The starting design was an antibody Fv set against a DUF4279 domain-containing protein from Alphaproteobacteria, with its loops gathered around a short, acidic helix. All structures and effects described here were computed from models of the interface, not measured.

Target: MVEVRFTAASLRIIGEDLNVEEITSLLEVAPHRAMNKGDVEERPNGQKVVSRTGIWSRKVDRSSPANLDAQIAELLEPLPQNLSVWQLLTKRFRTEVFCGAFMLEGNEGLGLNPETLLALGSRGIALELDIYGPERTDHIAPLPHEFN

Starting design: VH: DVQLQESGPSLVKPSQTLSLTCSVTGDSIKDGLWSWIRKFPGNRLEYMGYVSYNGNTKYNPSLKSRISITRDTSKNQYYLDLNSVTTEDTATYYCANSIFIYWGQGTLVTVSA VL: DIVLTQSPATLSVTPGNSVSLSCRASQSVIQALHWYQQKSHESPRLLIKAADMLESGIPSRFSGSGSGTDFTLSINSVETEDFGMYFCQQIKKSPLTFGGGTKLEIK

The two are predicted to dock like this:
């Protein structure tokens, strides 16, 4: 059996002039992470990082086995269906679904249904993929807990 | 259904700290942004600031070191402390969620000797 | 801070007539502007978000227009329940600010 080990997915809206209050109000959904440019965020290891840009994001649970279609549907479900909201956002901000794909084997496929592609495309949401290959040895290392 | 309710004293003496509680039901303050707004006599509204899901705060610079917005996620409550009040702080205080759809009913706080 | 100037301060209207309320920003807020209604002894009620997007449950006689620095709230065929205060709010830049309000009253 050939499967992607798991997939991760998040929706991100990014821009230097992003105001977290504006985005939250427009989308009418609470963010899981939101930083104005210059805001300080404390990482789990206690390190403090100053955000170099504005960001507003939501994520869904990892899926094992991989299921980006379901994850993207879950990301979009609570958000506005009104395309005018999305046109306003994408005109001003980089808007993307960021996906991590963690391969179990080196020759695996990952597909998206036409409905998923249409949902992203109609909203002007870019798809960004970060694909991780399998380990070179026979061991399966634990995944970093801070994957995006 | 999301509901917000302000509570606290209606009368505070000058130079004291005004302390208010916003109790939230129907949603968790672990997510989103949670705001305080006040309305002065004469119908002027002022956005005071917020506390976010991770405890970050953003305050109106006009309130600078006088304001503190905090939260207790175990009680699903967030709080306003405004130090060194004067009669100019007399206003109706509202808590509101970050989408500005759900507001508390407001509580009038009078600052008077 | 971005200053919002609402005009007129008071607008008297006979029910059934239409009105327009103005909000002008001291610098561009693009479309990051909300409109609220506040009746006596009530909390503010969001009417219009993002200059022209009617909020769910708000009667269609309300509409918003404008971008940049000049914004208008229009009420077609004012009803008696519409009397009260109207505020604009910019959400483009912190600190968020409100306009001084327009009182809509019966003529």
């Amino acid at each position: 059996m050939v499967e992607v080990r798991f997939t991760a997915a998040s929706l991100r809206i990014i821009g230097e002039d992003l105001n977290v209050e504006e985005i939250t109000s427009l989308l009418e959904v609470a963010p899981h992470r939101a930083m104005n440019k210059g805001d300080v965020e404390e990482r789990p290891n206690g390190q403090k990082v100053v955000s170099r840009t504005g960001i507003w994001s939501r994520k869904v649970d990892r899926s094992s086995p991989a299921n980006l279609d379901a994850q993207i549907a879950e990301l979009l479900e609570p958000l506005p269906q009104n395309l005018s909201v999305w046109q306003l956002l994408t005109k001003r901000f980089r808007t993307e679904v960021f996906c991590g794909a963690f391969m179990l084997e080196g020759n695996e496929g990952l597909g998206l249904n036409p409905e998923t592609l249409l949902a992203l495309g109609s909203r002007g949401i870019a798809l960004e993929l970060d694909i991780y290959g399998p380990e070179r040895t026979d061991h399966i290392a634990p995944l970093p807990h801070e994957f995006n | 259904d999301v509901q917000l309710q302000e509570s606290g004293p209606s009368l505070v003496k000058p130079s004291q700290t005004l302390s208010l509680t916003c109790s939230v039901t129907g949603d968790s303050i672990k997510d989103g942004l949670w705001s305080w707004i006040r309305k002065f006599p004469g119908n002027r509204l002022e956005y005071m600031g917020y506390v976010s899901y991770n405890g970050n705060t953003k305050y109106n610079p006009s309130l600078k070191s006088r304001i503190s917005i905090t939260r207790d996620t175990s009680k699903n409550q967030y709080y306003l402390d405004l130090n060194s009040v004067t009669t100019e702080d007399t206003a109706t205080y509202y808590c509101a969620n970050s989408i500005f759809i759900y507001w508390g009913q407001g509580t009038l706080v009078t600052v008077s000797a | 801070d971005i200053v919002l100037t609402q005009s007129p301060a008071t607008l008297s209207v006979t029910p059934g007539n239409s009105v327009s309320l103005s909000c002008r920003a001291s610098q561009s807020v693009i479309q990051a502007l909300h409109w609220y209604q506040q009746k006596s002894h009530e909390s503010p009620r969001l009417l219009i978000k993002a200059a022209d997007m009617l909020e769910s449950g708000i009667p269609s006689r309300f509409s918003g227009s404008g971008s940049g620095t000049d914004f208008t709230l229009s009420i077609n065929s004012v009803e008696t329940e519409d009397f009260g205060m109207y505020f604009c709010q910019q959400i483009k830049k912190s600190p968020l600010t409100f306009g001084g309000g327009t009182k809509l009253e019966i003529k």

Antibody residues carry H: or L: for the heavy or light chain, and target residues have no prefix. Numbering is sequential along each chain.

On that helix, E21 lay among H:L33, H:Y47, H:Y50, L:S94 and L:L96, while E22 met L:A32 and L:I91. CDR-H3 covered T24, S25 and the loop residue E28, which formed a salt bridge with L:K49. At one edge H:Y53 leaned on the H32–A34 strand, and at the other L:M53, L:Q31 and L:I30 reached the helical surface from S84 to R92.

## Candidate 1

H:G32->Q with L:I91->N decreased predicted affinity. The glutamine only grazed A30, and the CDR-L3 asparagine stayed against E22, while L:H34 lost its hydrogen bond to S25. Enclosing a polar amide without a good partner may have been costly. The starting design remained the parent sequence.

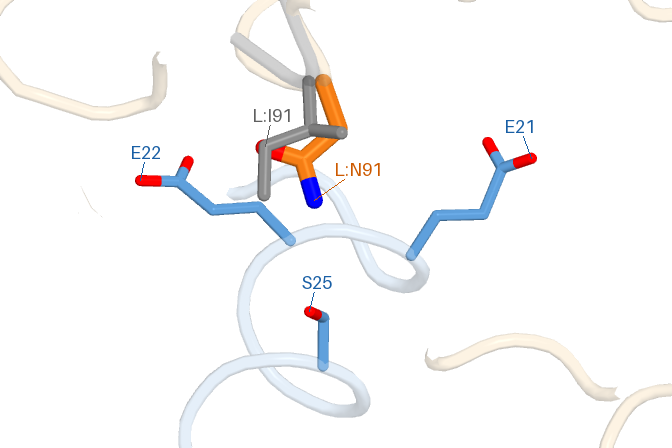
L:I91->N beside E21, E22 and S25, with the old side chain gray, the new one orange and target residues blue. Here and below, any dashes link polar atoms that lie close in one sampled model; the text goes by what most predictions agree on, which may be fewer bonds.

## Candidate 2

H:I99->T, L:I30->Y and L:I91->L together increased predicted affinity and were carried forward. L:L91 stayed against E22 and gained a backbone hydrogen bond to N19. L:Y30 still met R92, and an aromatic ring can pair well with arginine. However, H:T99 kept E28 but left T24 and S25, and H:Y47 let go of E21, so the contacts only partly explain the gain.

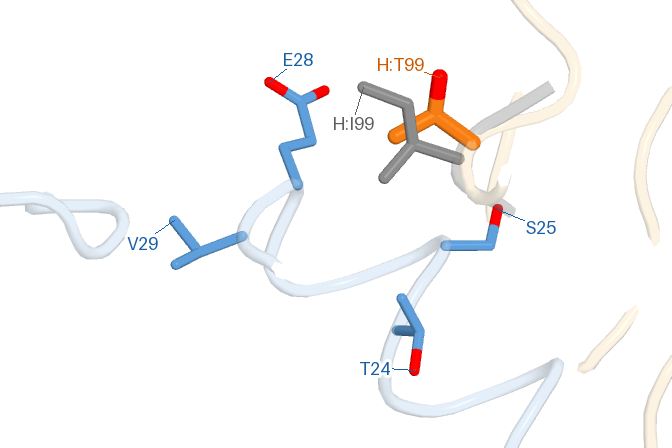
H:I99->T near T24, S25, E28 and V29.

## Candidate 3

Predicted affinity fell sharply with H:G32->Y, H:L33->P and L:L96->R. Both leucines had rested against E21, and the new complex could not be modelled reliably. Losing a flexible glycine and adding a proline may have distorted CDR-H1, or the arginine may have been too bulky.

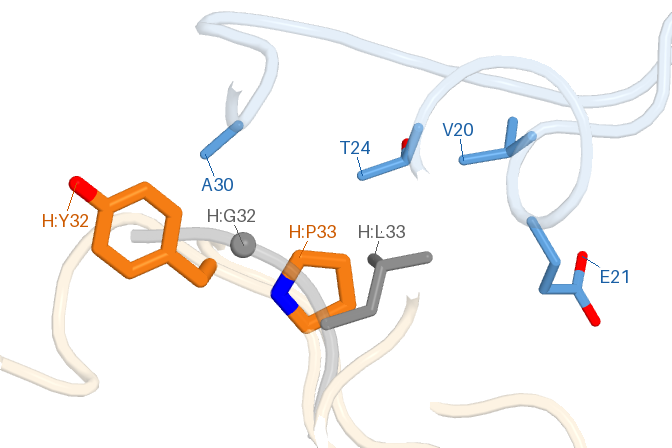
H:L33->P and H:G32->Y laid onto the parent pose, near V20, E21, T24 and A30.

## Candidate 4

H:L33->Y with L:M53->Y was expected to reduce affinity. H:Y33 kept V20 and exchanged E21 for T24 and P31. In CDR-L2, methionine had spread across S84, V85 and L88, whereas tyrosine reached only N82. A rigid ring probably followed that helical surface less well than a flexible chain.

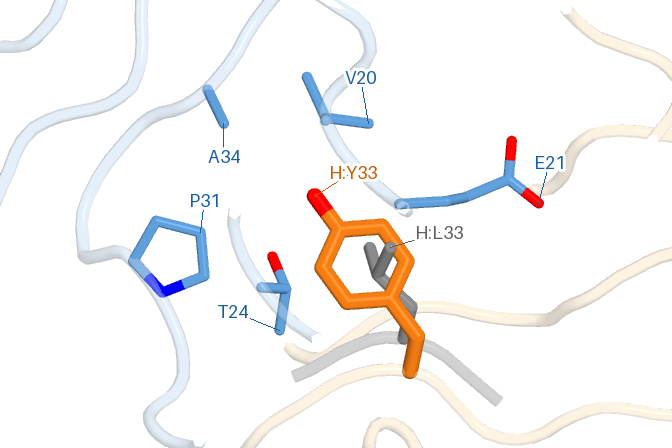
H:L33->Y among V20, E21, T24 and P31.

## Candidate 5

H:T99->L and L:A32->E brought a large decrease in predicted affinity. The threonine had touched E28 and the alanine E22, but no dependable placement emerged for their replacements. A glutamate beside E22 would plausibly add both crowding and charge repulsion.

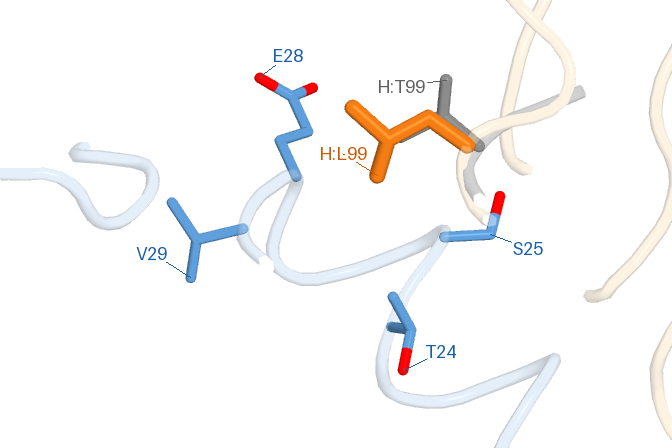
H:T99->L with T24, S25, E28 and V29.

## Candidate 6

With H:N56->S and H:K58->R, both in CDR-H2, predicted affinity increased, and this became the parent sequence. The lysine had only brushed E21, N36 and D39, whereas the arginine formed salt bridges with E21 and D39. Its broad guanidinium group seems suited to spanning these acids. H:S56 gave up faint contacts with V40 and E41, and its share in the result was not separated.

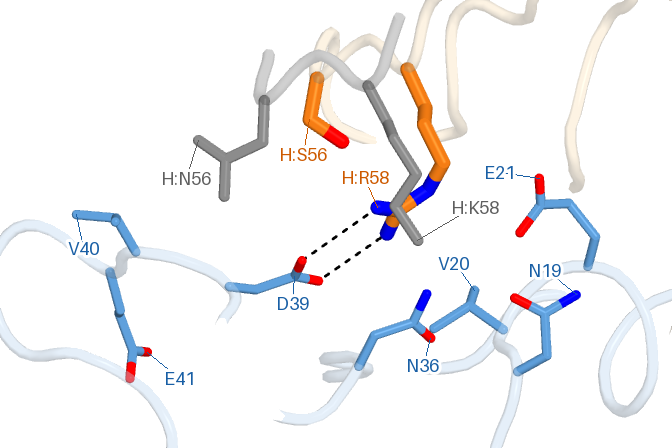
H:K58->R and H:N56->S near E21, N36, D39, V40 and E41.

## Candidate 7

H:Y53->F, L:M53->V and L:S94->Q were expected to reduce affinity greatly. H:F53 added H32 and R33 to its contact with P31, and L:Q94 preserved the hydrogen bonds to N19 and E21. The short L:V53 kept V85 but lost S84 and L88, and H:R58 parted from E21. These losses may have contributed, but hardly explain so large a drop.

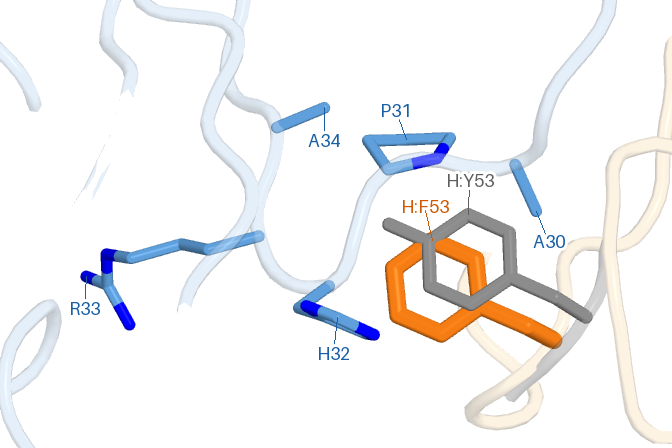
H:Y53->F alongside P31, H32, R33 and A34.

## Candidate 8

Combining H:R58->Q, H:S98->F and L:A32->M decreased predicted affinity steeply, leaving the binding mode uncertain. Glutamine removed the charge that had paired with E21 and D39. The other changes put large side chains where small ones had faced T24, S25 and E22, possibly holding the antibody off the helix.

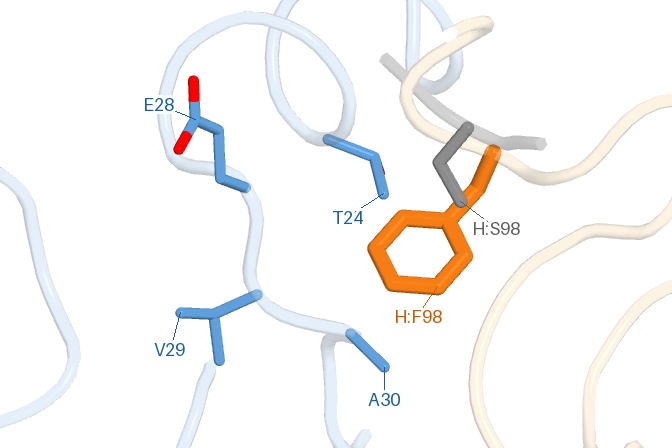
H:S98->F near T24, E28, V29 and A30.

## Candidate 9

Predicted affinity decreased with H:R58->K, L:Y30->D and L:M53->I. The aspartate gained a salt bridge to R92, but the lysine held E21 without D39, the isoleucine lost L88, and the L:L91 backbone no longer bonded to N19. The new ion pair at the rim apparently did not repay these losses.

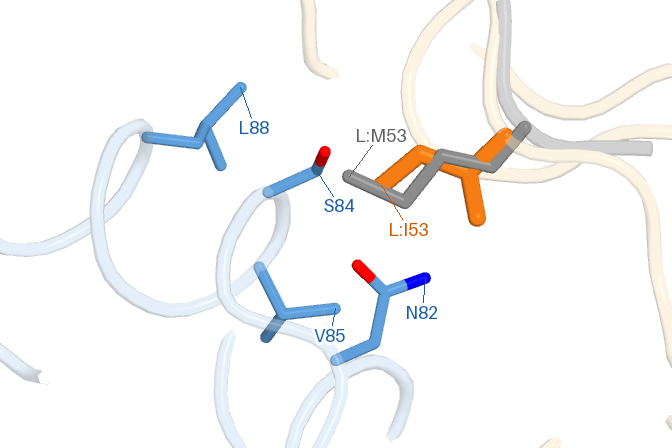
L:M53->I beside N82, S84, V85 and L88.

## Candidate 10

H:L33->F with L:Q31->E left predicted affinity about the same, and neither was kept. The phenylalanine retained T24 and traded E21 for V20 and P31, while H:Y53 lost P31. L:E31 stayed on L88 and added a salt bridge to K91. Exposed ion pairs compete with water and often yield little, though the changes could also have offset each other.

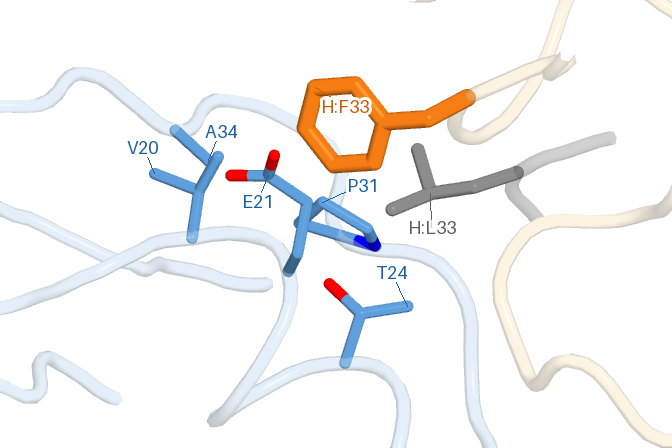
H:L33->F among V20, E21, T24 and P31.

## Candidate 11

H:S98->N and L:L91->R were expected to reduce affinity. The asparagine sat more firmly against T24 than serine had. The arginine kept the contacts with N19 and E22 and hydrogen-bonded to S25, which L:H34 released. The contacts offer no clear cause, although enclosing a large charged group may have carried a penalty.

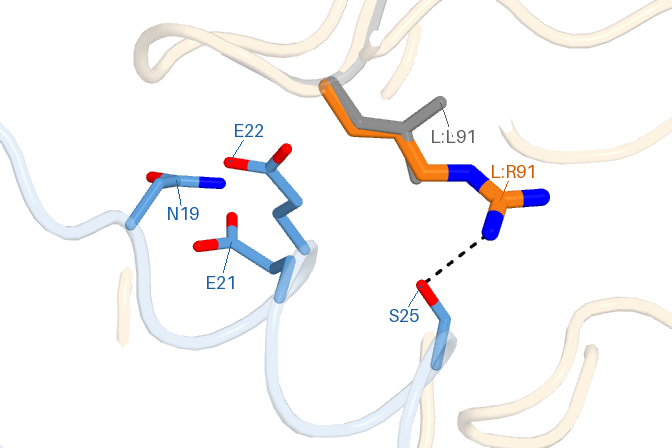
L:L91->R next to N19, E21, E22 and S25.

## Candidate 12

A large decrease in predicted affinity followed L:A32->K and L:S94->H. Alanine had fitted against E22 and serine had bonded to N19 and E21, but this candidate gave no trustworthy complex. Since lysine should complement E22 in charge, lack of room at one or both positions is the likelier explanation.

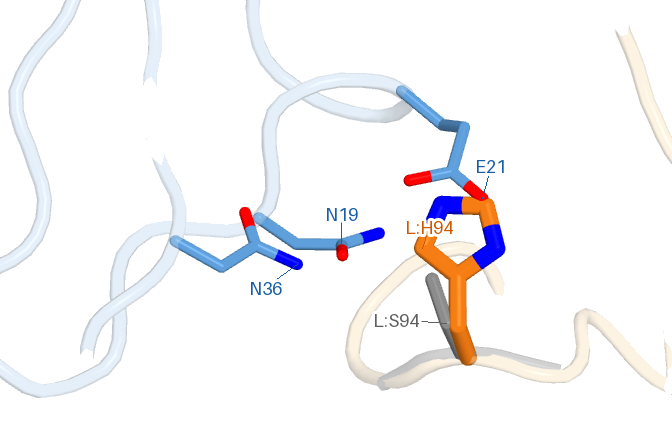
L:S94->H laid onto the parent pose, near N19, E21 and N36.

## Candidate 13

Predicted affinity was essentially unchanged by L:H34->N and L:L96->I, so the parent sequence stood. Isoleucine lay against E21 as leucine had, while asparagine lost the histidine's hydrogen bond to S25. That bond appeared dispensable, at least in this pairing.

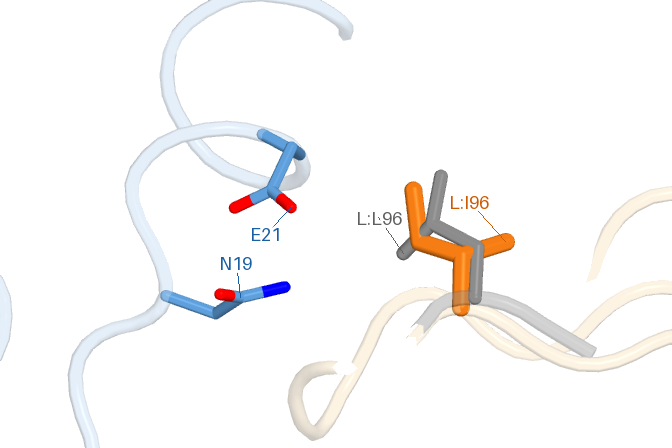
L:L96->I beside N19 and E21.

## Candidate 14

L:L91->E with L:S94->R was expected to reduce affinity severely, and the antibody could not be placed with any certainty. An acid replaced the leucine lying against E22, and a long arginine replaced the serine bonded to N19 and E21. Repulsion and crowding are both plausible causes.

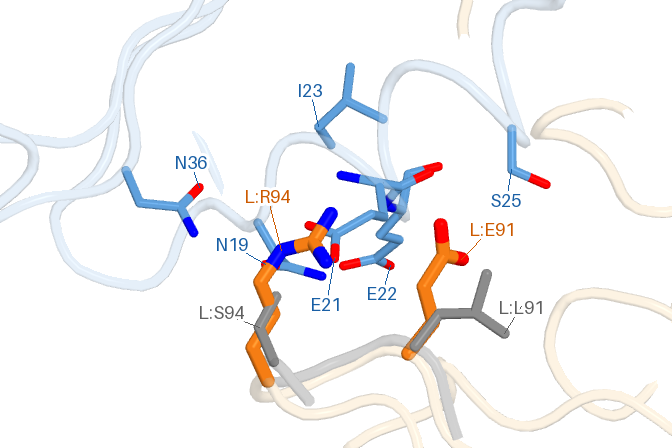
L:L91->E and L:S94->R laid onto the parent pose, near N19, E21, E22 and S25.

## Candidate 15

H:L33->F and H:F100->K increased predicted affinity, and both were kept. In CDR-H3, a phenylalanine that had only skimmed S25 became a lysine forming a salt bridge with E28. H:F33 moved from E21 and T24 to the nonpolar V20 and P31, and H:Y47 regained E21 as H:R58 lost it. Because H:L33->F had brought no net gain in candidate 10, the lysine is the likelier contributor, though neither change was tested alone.

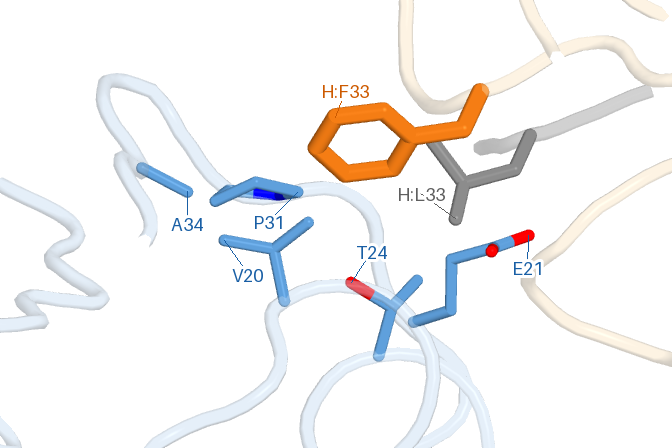
H:L33->F with V20, E21, T24, P31 and A34.

## What the predictions favor

Candidate 15 was the best design, with a confidently modelled interface and predicted affinity far above the start. It carried H:L33->F, H:N56->S, H:K58->R, H:I99->T, H:F100->K, L:I30->Y and L:I91->L.

Final design: VH: DVQLQESGPSLVKPSQTLSLTCSVTGDSIKDGFWSWIRKFPGNRLEYMGYVSYNGSTRYNPSLKSRISITRDTSKNQYYLDLNSVTTEDTATYYCANSTKIYWGQGTLVTVSA VL: DIVLTQSPATLSVTPGNSVSLSCRASQSVYQALHWYQQKSHESPRLLIKAADMLESGIPSRFSGSGSGTDFTLSINSVETEDFGMYFCQQLKKSPLTFGGGTKLEIK

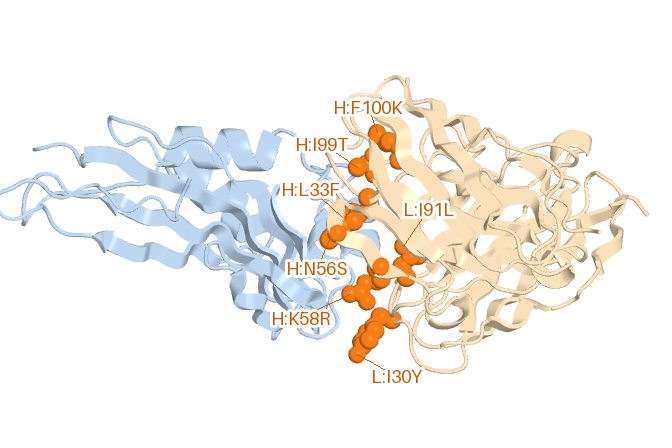
The final complex, with the target pale blue, the antibody pale orange and side chains that differ from the start as orange spheres.

Changes always came in groups, so preferences at single positions are inferences. The predictions favor positive side chains at the acids flanking the central helix, with arginine at H:58 for D39 and lysines at H:100 and L:49 for E28.

On the helix itself, fit seems to matter more than opposite charge. E21 was held by H:Y47, H:Y50 and an aliphatic residue at L:96, where leucine or isoleucine served. E22 was best met by leucine at L:91 and alanine at L:32, and nearby N19 by serine at L:94. Farther out, the favored design put phenylalanine at H:33 against V20 and P31, threonine at H:99 along T24 and the E28–A30 loop, tyrosines at H:53 and L:30 against the strand and R92, and a flexible methionine at L:53 over S84 and V85.

The predictions argue most strongly against enlarging L:A32 or L:S94, since every candidate that did so fared far worse. They also disfavor polar or charged residues at L:91, rings or branched side chains at L:53, and giving up the arginine at H:58.